# Nanobody swaps against a methyltransferase

The target is methylated-DNA--protein-cysteine methyltransferase from Candidatus Dojkabacteria.

Target sequence: MSTASDAVFRSLRLVPKGRVVTYGQLASASGIKSARAVGRILHNNPNIETNPCHRVVFADGSLSESFAFGGFEAQYELLRSEGVFFSKNKVDLKISGYHFREVDGSPLS

Starting nanobody, numbered sequentially along the chain: QVQLQESGGGLVQAGGSLRLSCAASGSISPFNMAGWYRQAPGKQREFVAISAAGTEAYAGSVKGRFTISRDNAKNTVYLQMNSLEPEDTAVYYCNVYVTTDEYWGQGTQVTVSA

Co-folded model of the target and the binder:
């Protein structure tokens, strides 16, 4: 696994059940410049049990049709079961969004 | 080289119960993700249940009646089906991921008579 992949999965493991982050948030937290590069890394996720890639959504809260572990429906049902709140088939990021923290507890921009 | 063996299907009257099992052979790793799908005649295969990332999720039509569980020591996933309805009649397929490799069972017929 590449150094970029390790960074992405390390950040992803911080996202708790019931919360989601966007590809852009995950890119920022991981020191990766491109949300598309994050998407490619997540698509090759070796283990959803340790790396909860289903908790990553688009900036508008929409889900991926190409989600690696069962597509849109699997991602949707997993997130719903975890308590993620949906409005009009998109995750409500105000209610269910997660914000990474810096070492001192400040939000990571 | 993982092979899946489904069992537990059959004919049952409406309101009855069945327990499906899907056991993997040729693999010593626990399932990364395990799930059940079904296909009724003339319809597309549809999602029934999954177990992944410490979570279980269900299609709306089976929620509250079906329970997915798994025994990682035996590399087996189960589907307990209660309060069966004729509309549950289908071939049921288990689907598992071992690391990134996807595997499907051959299917087991479930028939629910009125």
């Amino acid at each position: 696994m590449s150094t970029a992949s390790d960074a992405v999965f390390r950040s992803l493991r911080l996202v708790p059940k019931g919360r989601v982050v966007t590809y852009g948030q995950l890119a920022s937290a991981s020191g990766i410049k491109s949300a598309r590069a994050v998407g490619r890394i997540l698509h090759n996720n070796p283990n959803i049990e340790t790396n909860p890639c289903h908790r990553v959504v688009f900036a508008d809260g929409s889900l991926s049709e190409s989600f690696a572990f069962g597509g849109f429906e699997a991602q949707y049902e997993l997130l719903r079961s975890e308590g993620v709140f949906f409005s009009k088939n998109k995750v409500d990021l105000k209610i269910s969004g997660y914000h990474f923290r810096e070492v001192d507890g400040s939000p990571l921009s | 080289q993982v092979q899946l063996q489904e069992s537990g299907g059959g004919l049952v009257q409406a309101g009855g119960s069945l327990r499906l099992s899907c056991a993997a052979s040729g693999s010593i790793s626990p399932f990364n993700m395990a799930g059940w799908y079904r296909q009724a005649p003339g319809k597309q295969r549809e999602f029934v249940a999954i177990s992944a990332a410490g979570t279980e999720a269900y299609a709306g039509s089976v929620k509250g009646r079906f329970t997915i569980s798994r025994d990682n020591a035996k590399n087996t996933v189960y589907l307990q089906m209660n309060s069966l309805e004729p509309e549950d009649t289908a071939v049921y397929y288990c689907n598992v991921y071992v690391t990134t490799d996807e595997y499907w069972g051959q299917g087991t017929q479930v028939t629910v008579s009125a």

Nothing here is measured in a lab: the structures are computed, and each effect is judged from the modelled interface.

## Round 1: A52L

What happens when A52, in the nanobody's CDR2 loop, becomes leucine?

Prediction: Predicted binding is stronger, and A52L enters the baseline, the best design so far, on which later swaps are made. Alanine rests against target I48 and L78; leucine keeps both and also reaches F69, probably filling this hydrophobic patch more fully. Binder Y37 gains a hydrogen bond to the target F69 backbone, while binder N32 trades its bonds to the P46 and I48 backbones for one to N47.

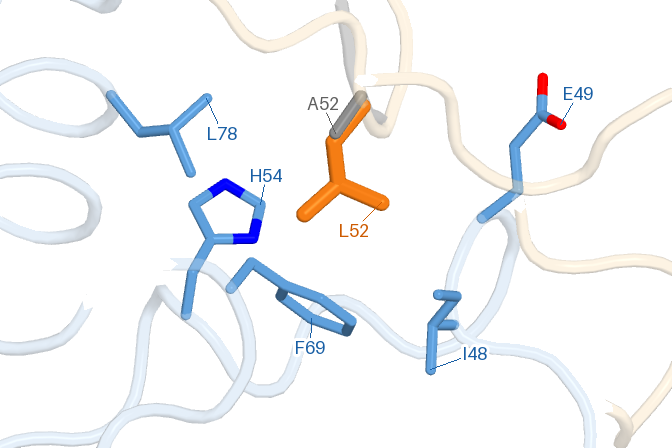
A52L, with the old side chain gray, the new one orange, and target I48, E49, H54, F69 and L78 blue. These views use one predicted model apiece and draw its polar contacts as dashes; only those that persist from model to model count as bonds in the text.

## Round 2: Y97F

What does removing the hydroxyl from Y97 in CDR3 do?

Prediction: Y97F weakens predicted binding and is set aside. Tyrosine lies against target I48 and F69, whereas phenylalanine keeps only F69. Binder Y37 also loses its hold on F69, so the hydroxyl may help position this part of the interface.

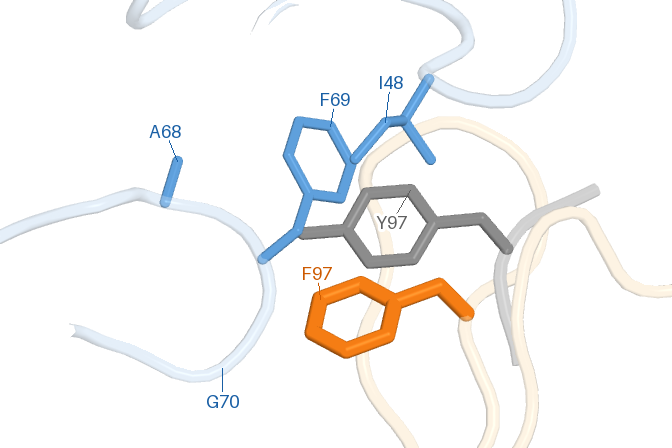
Y97F beside target I48, A68, F69 and G70.

## Round 3: M33I

How does isoleucine compare with methionine at position 33 in CDR1?

Prediction: Predicted binding is far weaker, so M33 stays. Methionine touches target I48 and F69, but the variant has no reliable placement on the target. Isoleucine is shorter and branches near the backbone, which may prevent the same fit.

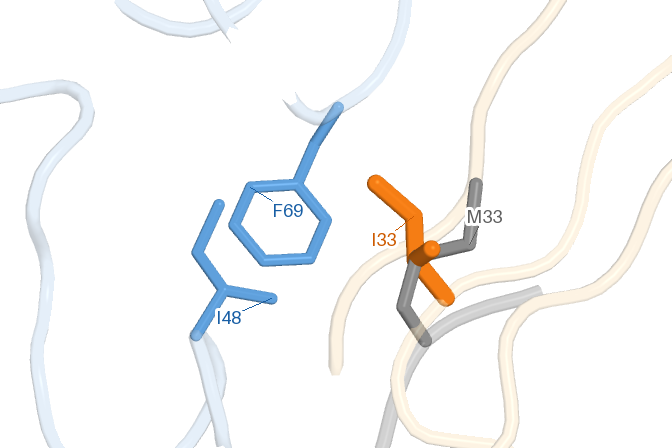
M33I with target I48 and F69.

## Round 4: A59L

What follows from enlarging A59 in CDR2 to leucine?

Prediction: Predicted binding is essentially unchanged, and the baseline keeps alanine. Leucine settles against target E73, which alanine only grazes, while binder M33 loses contact with target F69. The gain and loss may offset each other.

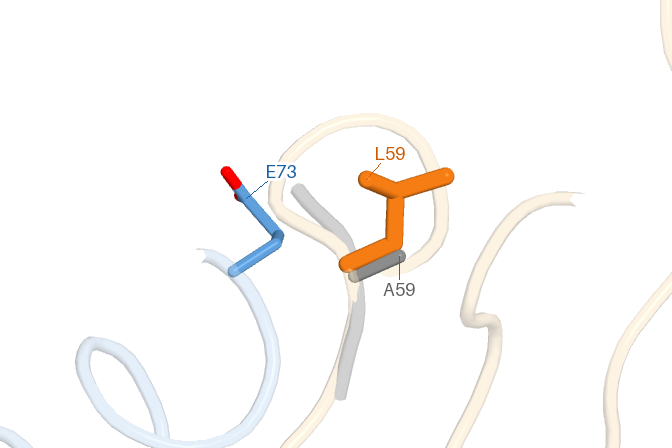
A59L next to target E73.

## Round 5: A53M, T55Q and T99A

What is the joint effect of A53M and T55Q in CDR2 and T99A in CDR3?

Prediction: Together they make predicted binding much weaker, and none is kept. In the baseline, binder T55 hydrogen-bonds to target E82 and sits against L78 and S81. Binder A53 lightly brushes target E49, H54, R55 and E82, and binder T99 just reaches P46. The variant yields no trustworthy complex. Losing the threonine's bond or crowding position 53 could be responsible, but the swaps cannot be separated.

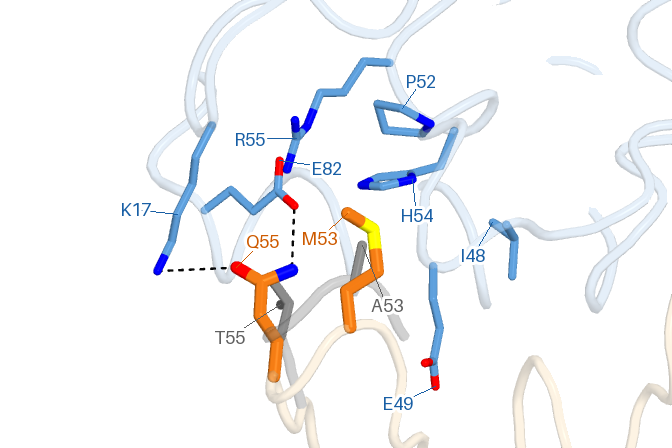
T55Q and A53M among target residues including K17, E49, H54, R55 and E82.

## Round 6: E56T

Does it matter whether CDR2 position 56 holds glutamate or threonine?

Prediction: With E56T, predicted binding is weaker, and the baseline stands. The backbone hydrogen bond to target S81 fades to a slight touch. Binder Y37 and L52 both lose target F69, although binder Y97 gains a bond to the A68 backbone. The swap may alter how the whole loop sits.

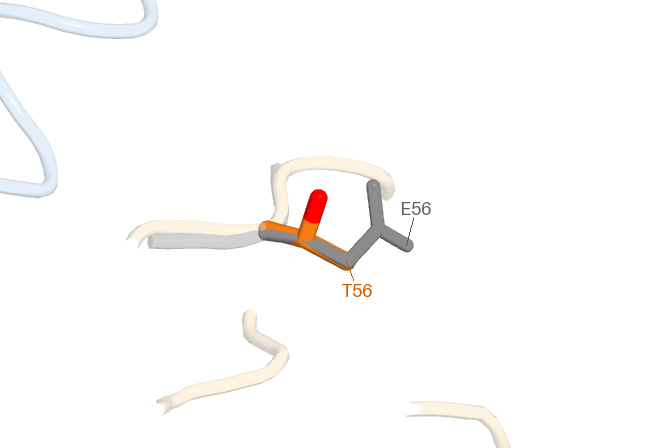
E56T, with no target residue near enough to be drawn.

## Round 7: I50K

What if lysine takes the place of I50 in CDR2?

Prediction: Predicted binding becomes far weaker, and isoleucine is retained. I50 nestles against target F69 and L78, while the lysine variant cannot be placed with confidence. A likely reason is the cost of burying a charge among nonpolar side chains.

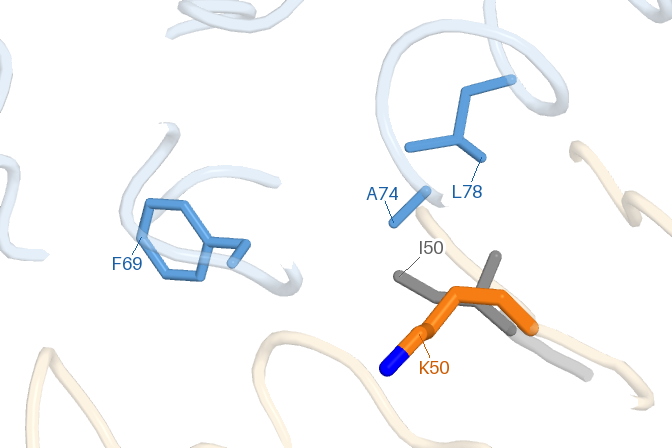
I50K with target F69, A74 and L78.

## Round 8: Y97D

How does the design fare with aspartate at CDR3 position 97?

Prediction: Y97D gives much weaker predicted binding and is dropped. No dependable arrangement emerges to compare with tyrosine's contacts at target I48 and F69. A short, charged side chain is plausibly a poor partner for those hydrophobic residues.

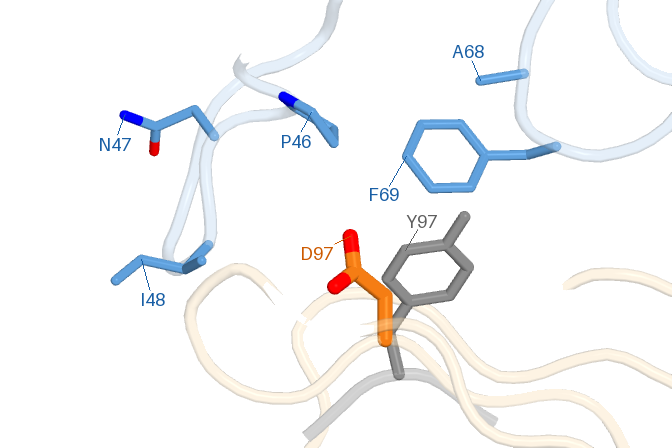
Y97D near target P46, N47, I48, A68 and F69.

## Round 9: Y97N

And what does asparagine do at that same position?

Prediction: Predicted binding stays about level, and Y97 remains in the baseline. Asparagine preserves the contacts with target I48 and F69, though binder N32 loses its bond to N47 and binder L52 loses F69. Taken with the phenylalanine and aspartate results, this suggests that an uncharged polar group matters more here than an aromatic ring.

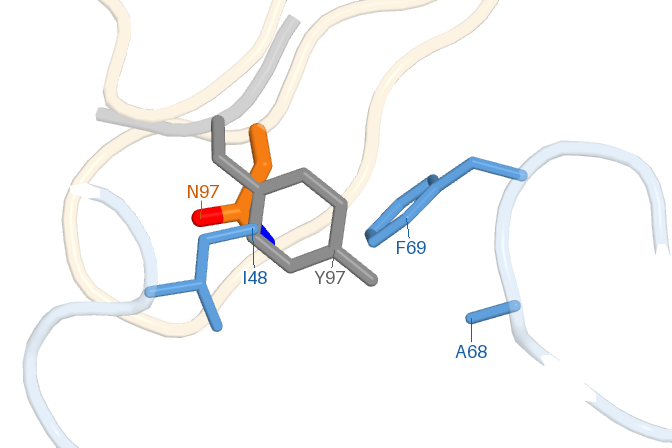
Y97N beside target I48, A68 and F69.

## Round 10: F31Y, A53Y and A57V

What comes of combining F31Y in CDR1 with A53Y and A57V in CDR2?

Prediction: The result is far weaker predicted binding, so all three are discarded. In the baseline, binder F31 and A53 only skim the target around E49, and binder A57 lies against E77 and L78. The variant's position is uncertain. Every swap adds bulk, making crowding plausible, but no single one can be blamed.

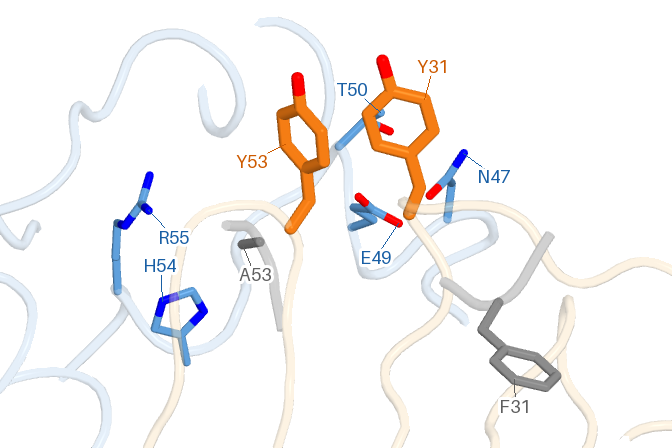
A53Y and F31Y, with the variant laid onto the earlier design's pose, near target N47, E49, T50, H54 and R55.

## Round 11: N32S

What changes when N32 in CDR1 is shortened to serine?

Prediction: Predicted binding is stronger, and N32S joins A52L in the baseline. Asparagine hydrogen-bonds to target N47, whereas serine makes only glancing contact with I48 and E49. The contacts do not explain the improvement.

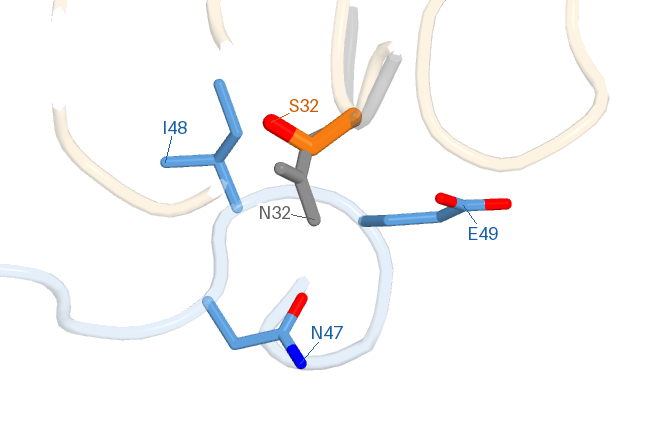
N32S with target N47, I48 and E49.

## Round 12: Y97F

How does Y97F in CDR3 behave now that the binder carries S32?

Prediction: This time predicted binding is far weaker, and tyrosine stays. Phenylalanine again loses target I48, and binder Y37 again lets go of F69. New contacts from binder I50 to target A74, and from binder L52 and A53 to E49, apparently do not compensate. The hydroxyl is favored in both backgrounds.

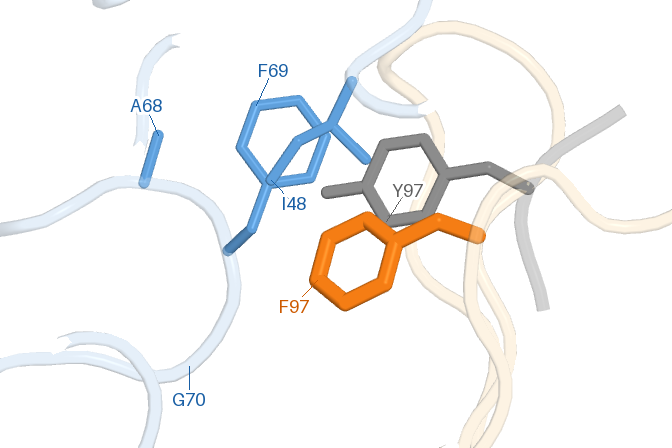
Y97F alongside target I48, A68, F69 and G70.

## Round 13: A53G

What is the effect of trimming A53 in CDR2 to glycine?

Prediction: The swap weakens predicted binding and is not adopted in this round. Alanine grazes target K17, E49 and H54; glycine retains only the touch on E49. Binder Y37 and I50 also lose target F69. Glycine's extra backbone freedom may leave the loop less settled.

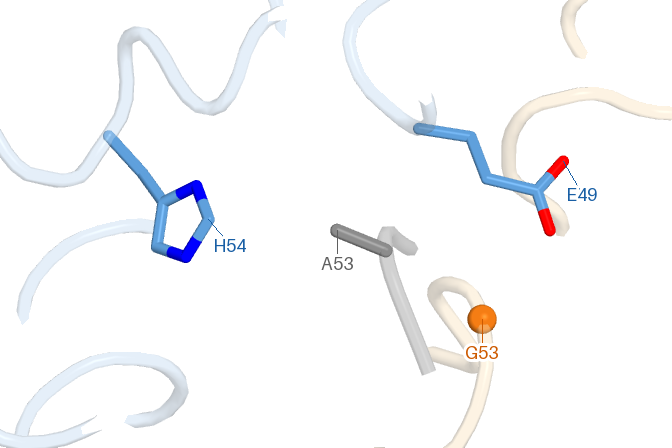
A53G near target E49 and H54.

## Round 14: M33L

What happens with leucine in place of M33 in CDR1?

Prediction: Predicted binding is much weaker, so the baseline keeps methionine. Leucine still touches target I48 and F69, but binder I50 and L52 lose F69, and binder G54 loses its backbone bond to K17. Since isoleucine also fares badly, methionine's flexible, unbranched shape seems to matter beyond its hydrophobicity.

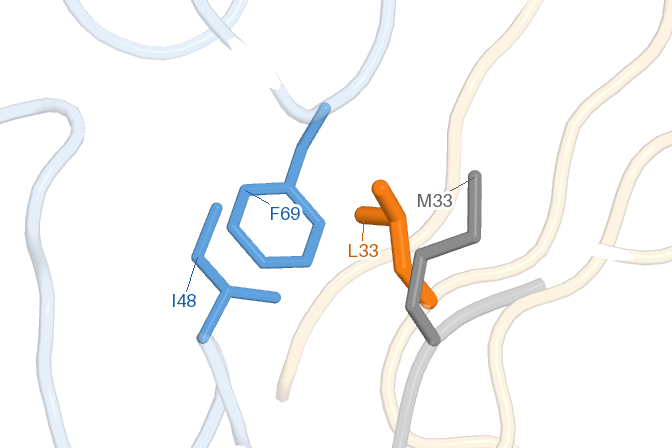
M33L against target I48 and F69.

## Round 15: F31L, L52I and A59N

How do F31L in CDR1 and L52I and A59N in CDR2 act together?

Prediction: They leave predicted binding far weaker, and none carries forward. Baseline F31 and A59 scarcely reach target E49 and E73, respectively, while L52 presses against I48, F69 and L78. Altered branching at position 52 is therefore a reasonable suspect, but it is not tested alone and the variant has no reliable complex to inspect.

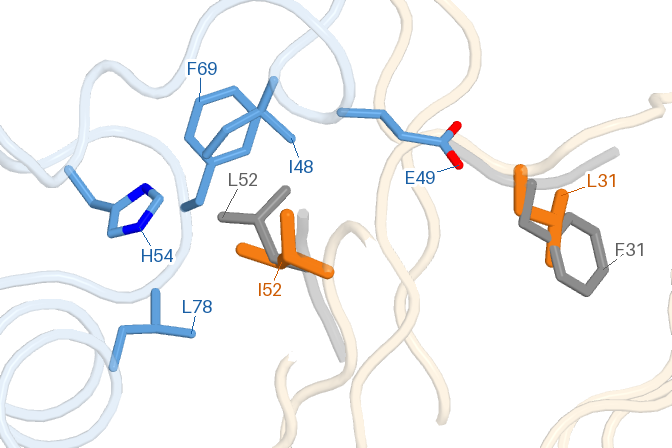
L52I and F31L with target I48, E49, H54, F69 and L78.

## Round 16: A53G, G54D and T100K

What results from A53G and G54D in CDR2 along with T100K in CDR3?

Prediction: Predicted binding is far stronger, and all three enter the baseline. D54 keeps glycine's backbone hydrogen bond to target K17 and adds a salt bridge with it. K100 keeps threonine's contact with target P46, adds a backbone-to-backbone hydrogen bond there, and reaches F69. G53 only brushes target E49, and binder Y37 loses F69.

Because A53G alone is unfavorable, the gain probably involves D54, K100 or both. Their shares are unknown, and glycine may behave differently beside aspartate.

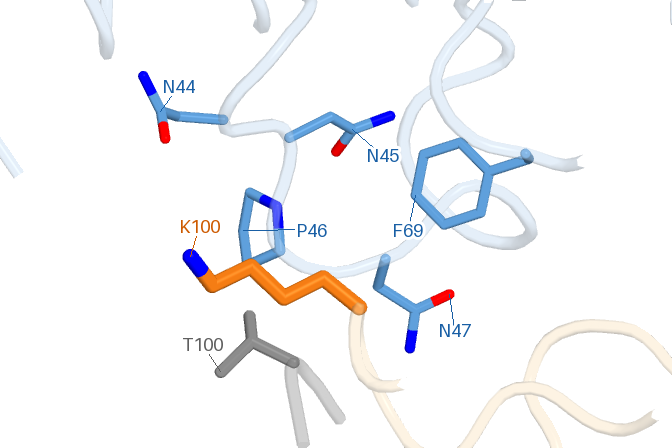
T100K with target N44, N45, P46, N47 and F69.

## What does this target want from a binder?

The best design carries N32S, A52L, A53G, G54D and T100K. Its interface is modelled with confidence, and its predicted binding is far stronger than at the start.

Final sequence: QVQLQESGGGLVQAGGSLRLSCAASGSISPFSMAGWYRQAPGKQREFVAISLGDTEAYAGSVKGRFTISRDNAKNTVYLQMNSLEPEDTAVYYCNVYVTKDEYWGQGTQVTVSA

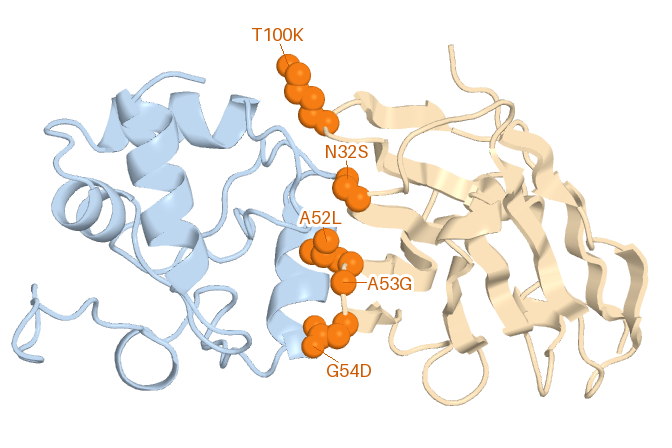
The whole final complex, with the target pale blue, the binder pale orange, and side chains that differ from the start as orange spheres.

The predictions favor well-fitted hydrophobic cover for target I48, F69 and L78, supplied by binder M33, I50 and L52. Shape counts: methionine outperforms both branched replacements at 33, and leucine outperforms alanine at 52. Beside this patch, binder position 97 appears to need a neutral side chain capable of hydrogen bonding, with tyrosine and asparagine about equal.

Around that core, the favored design pairs binder D54 with target K17, binder R70 with target E49, and binder T55 with target E82, while binder K100 lies along target P46 and F69. Framework F47 of the binder rests on target E73 and E77. None of these pairings is tested by a single swap. Single swaps do favor serine over asparagine at binder position 32 and glutamate over threonine at 56.

The predictions argue against bringing lysine at binder position 50 or aspartate at 97 to the hydrophobic patch, replacing Y97 with phenylalanine, or branching position 33. Bulky residues at 53 also call for caution, although that evidence comes only from combined swaps.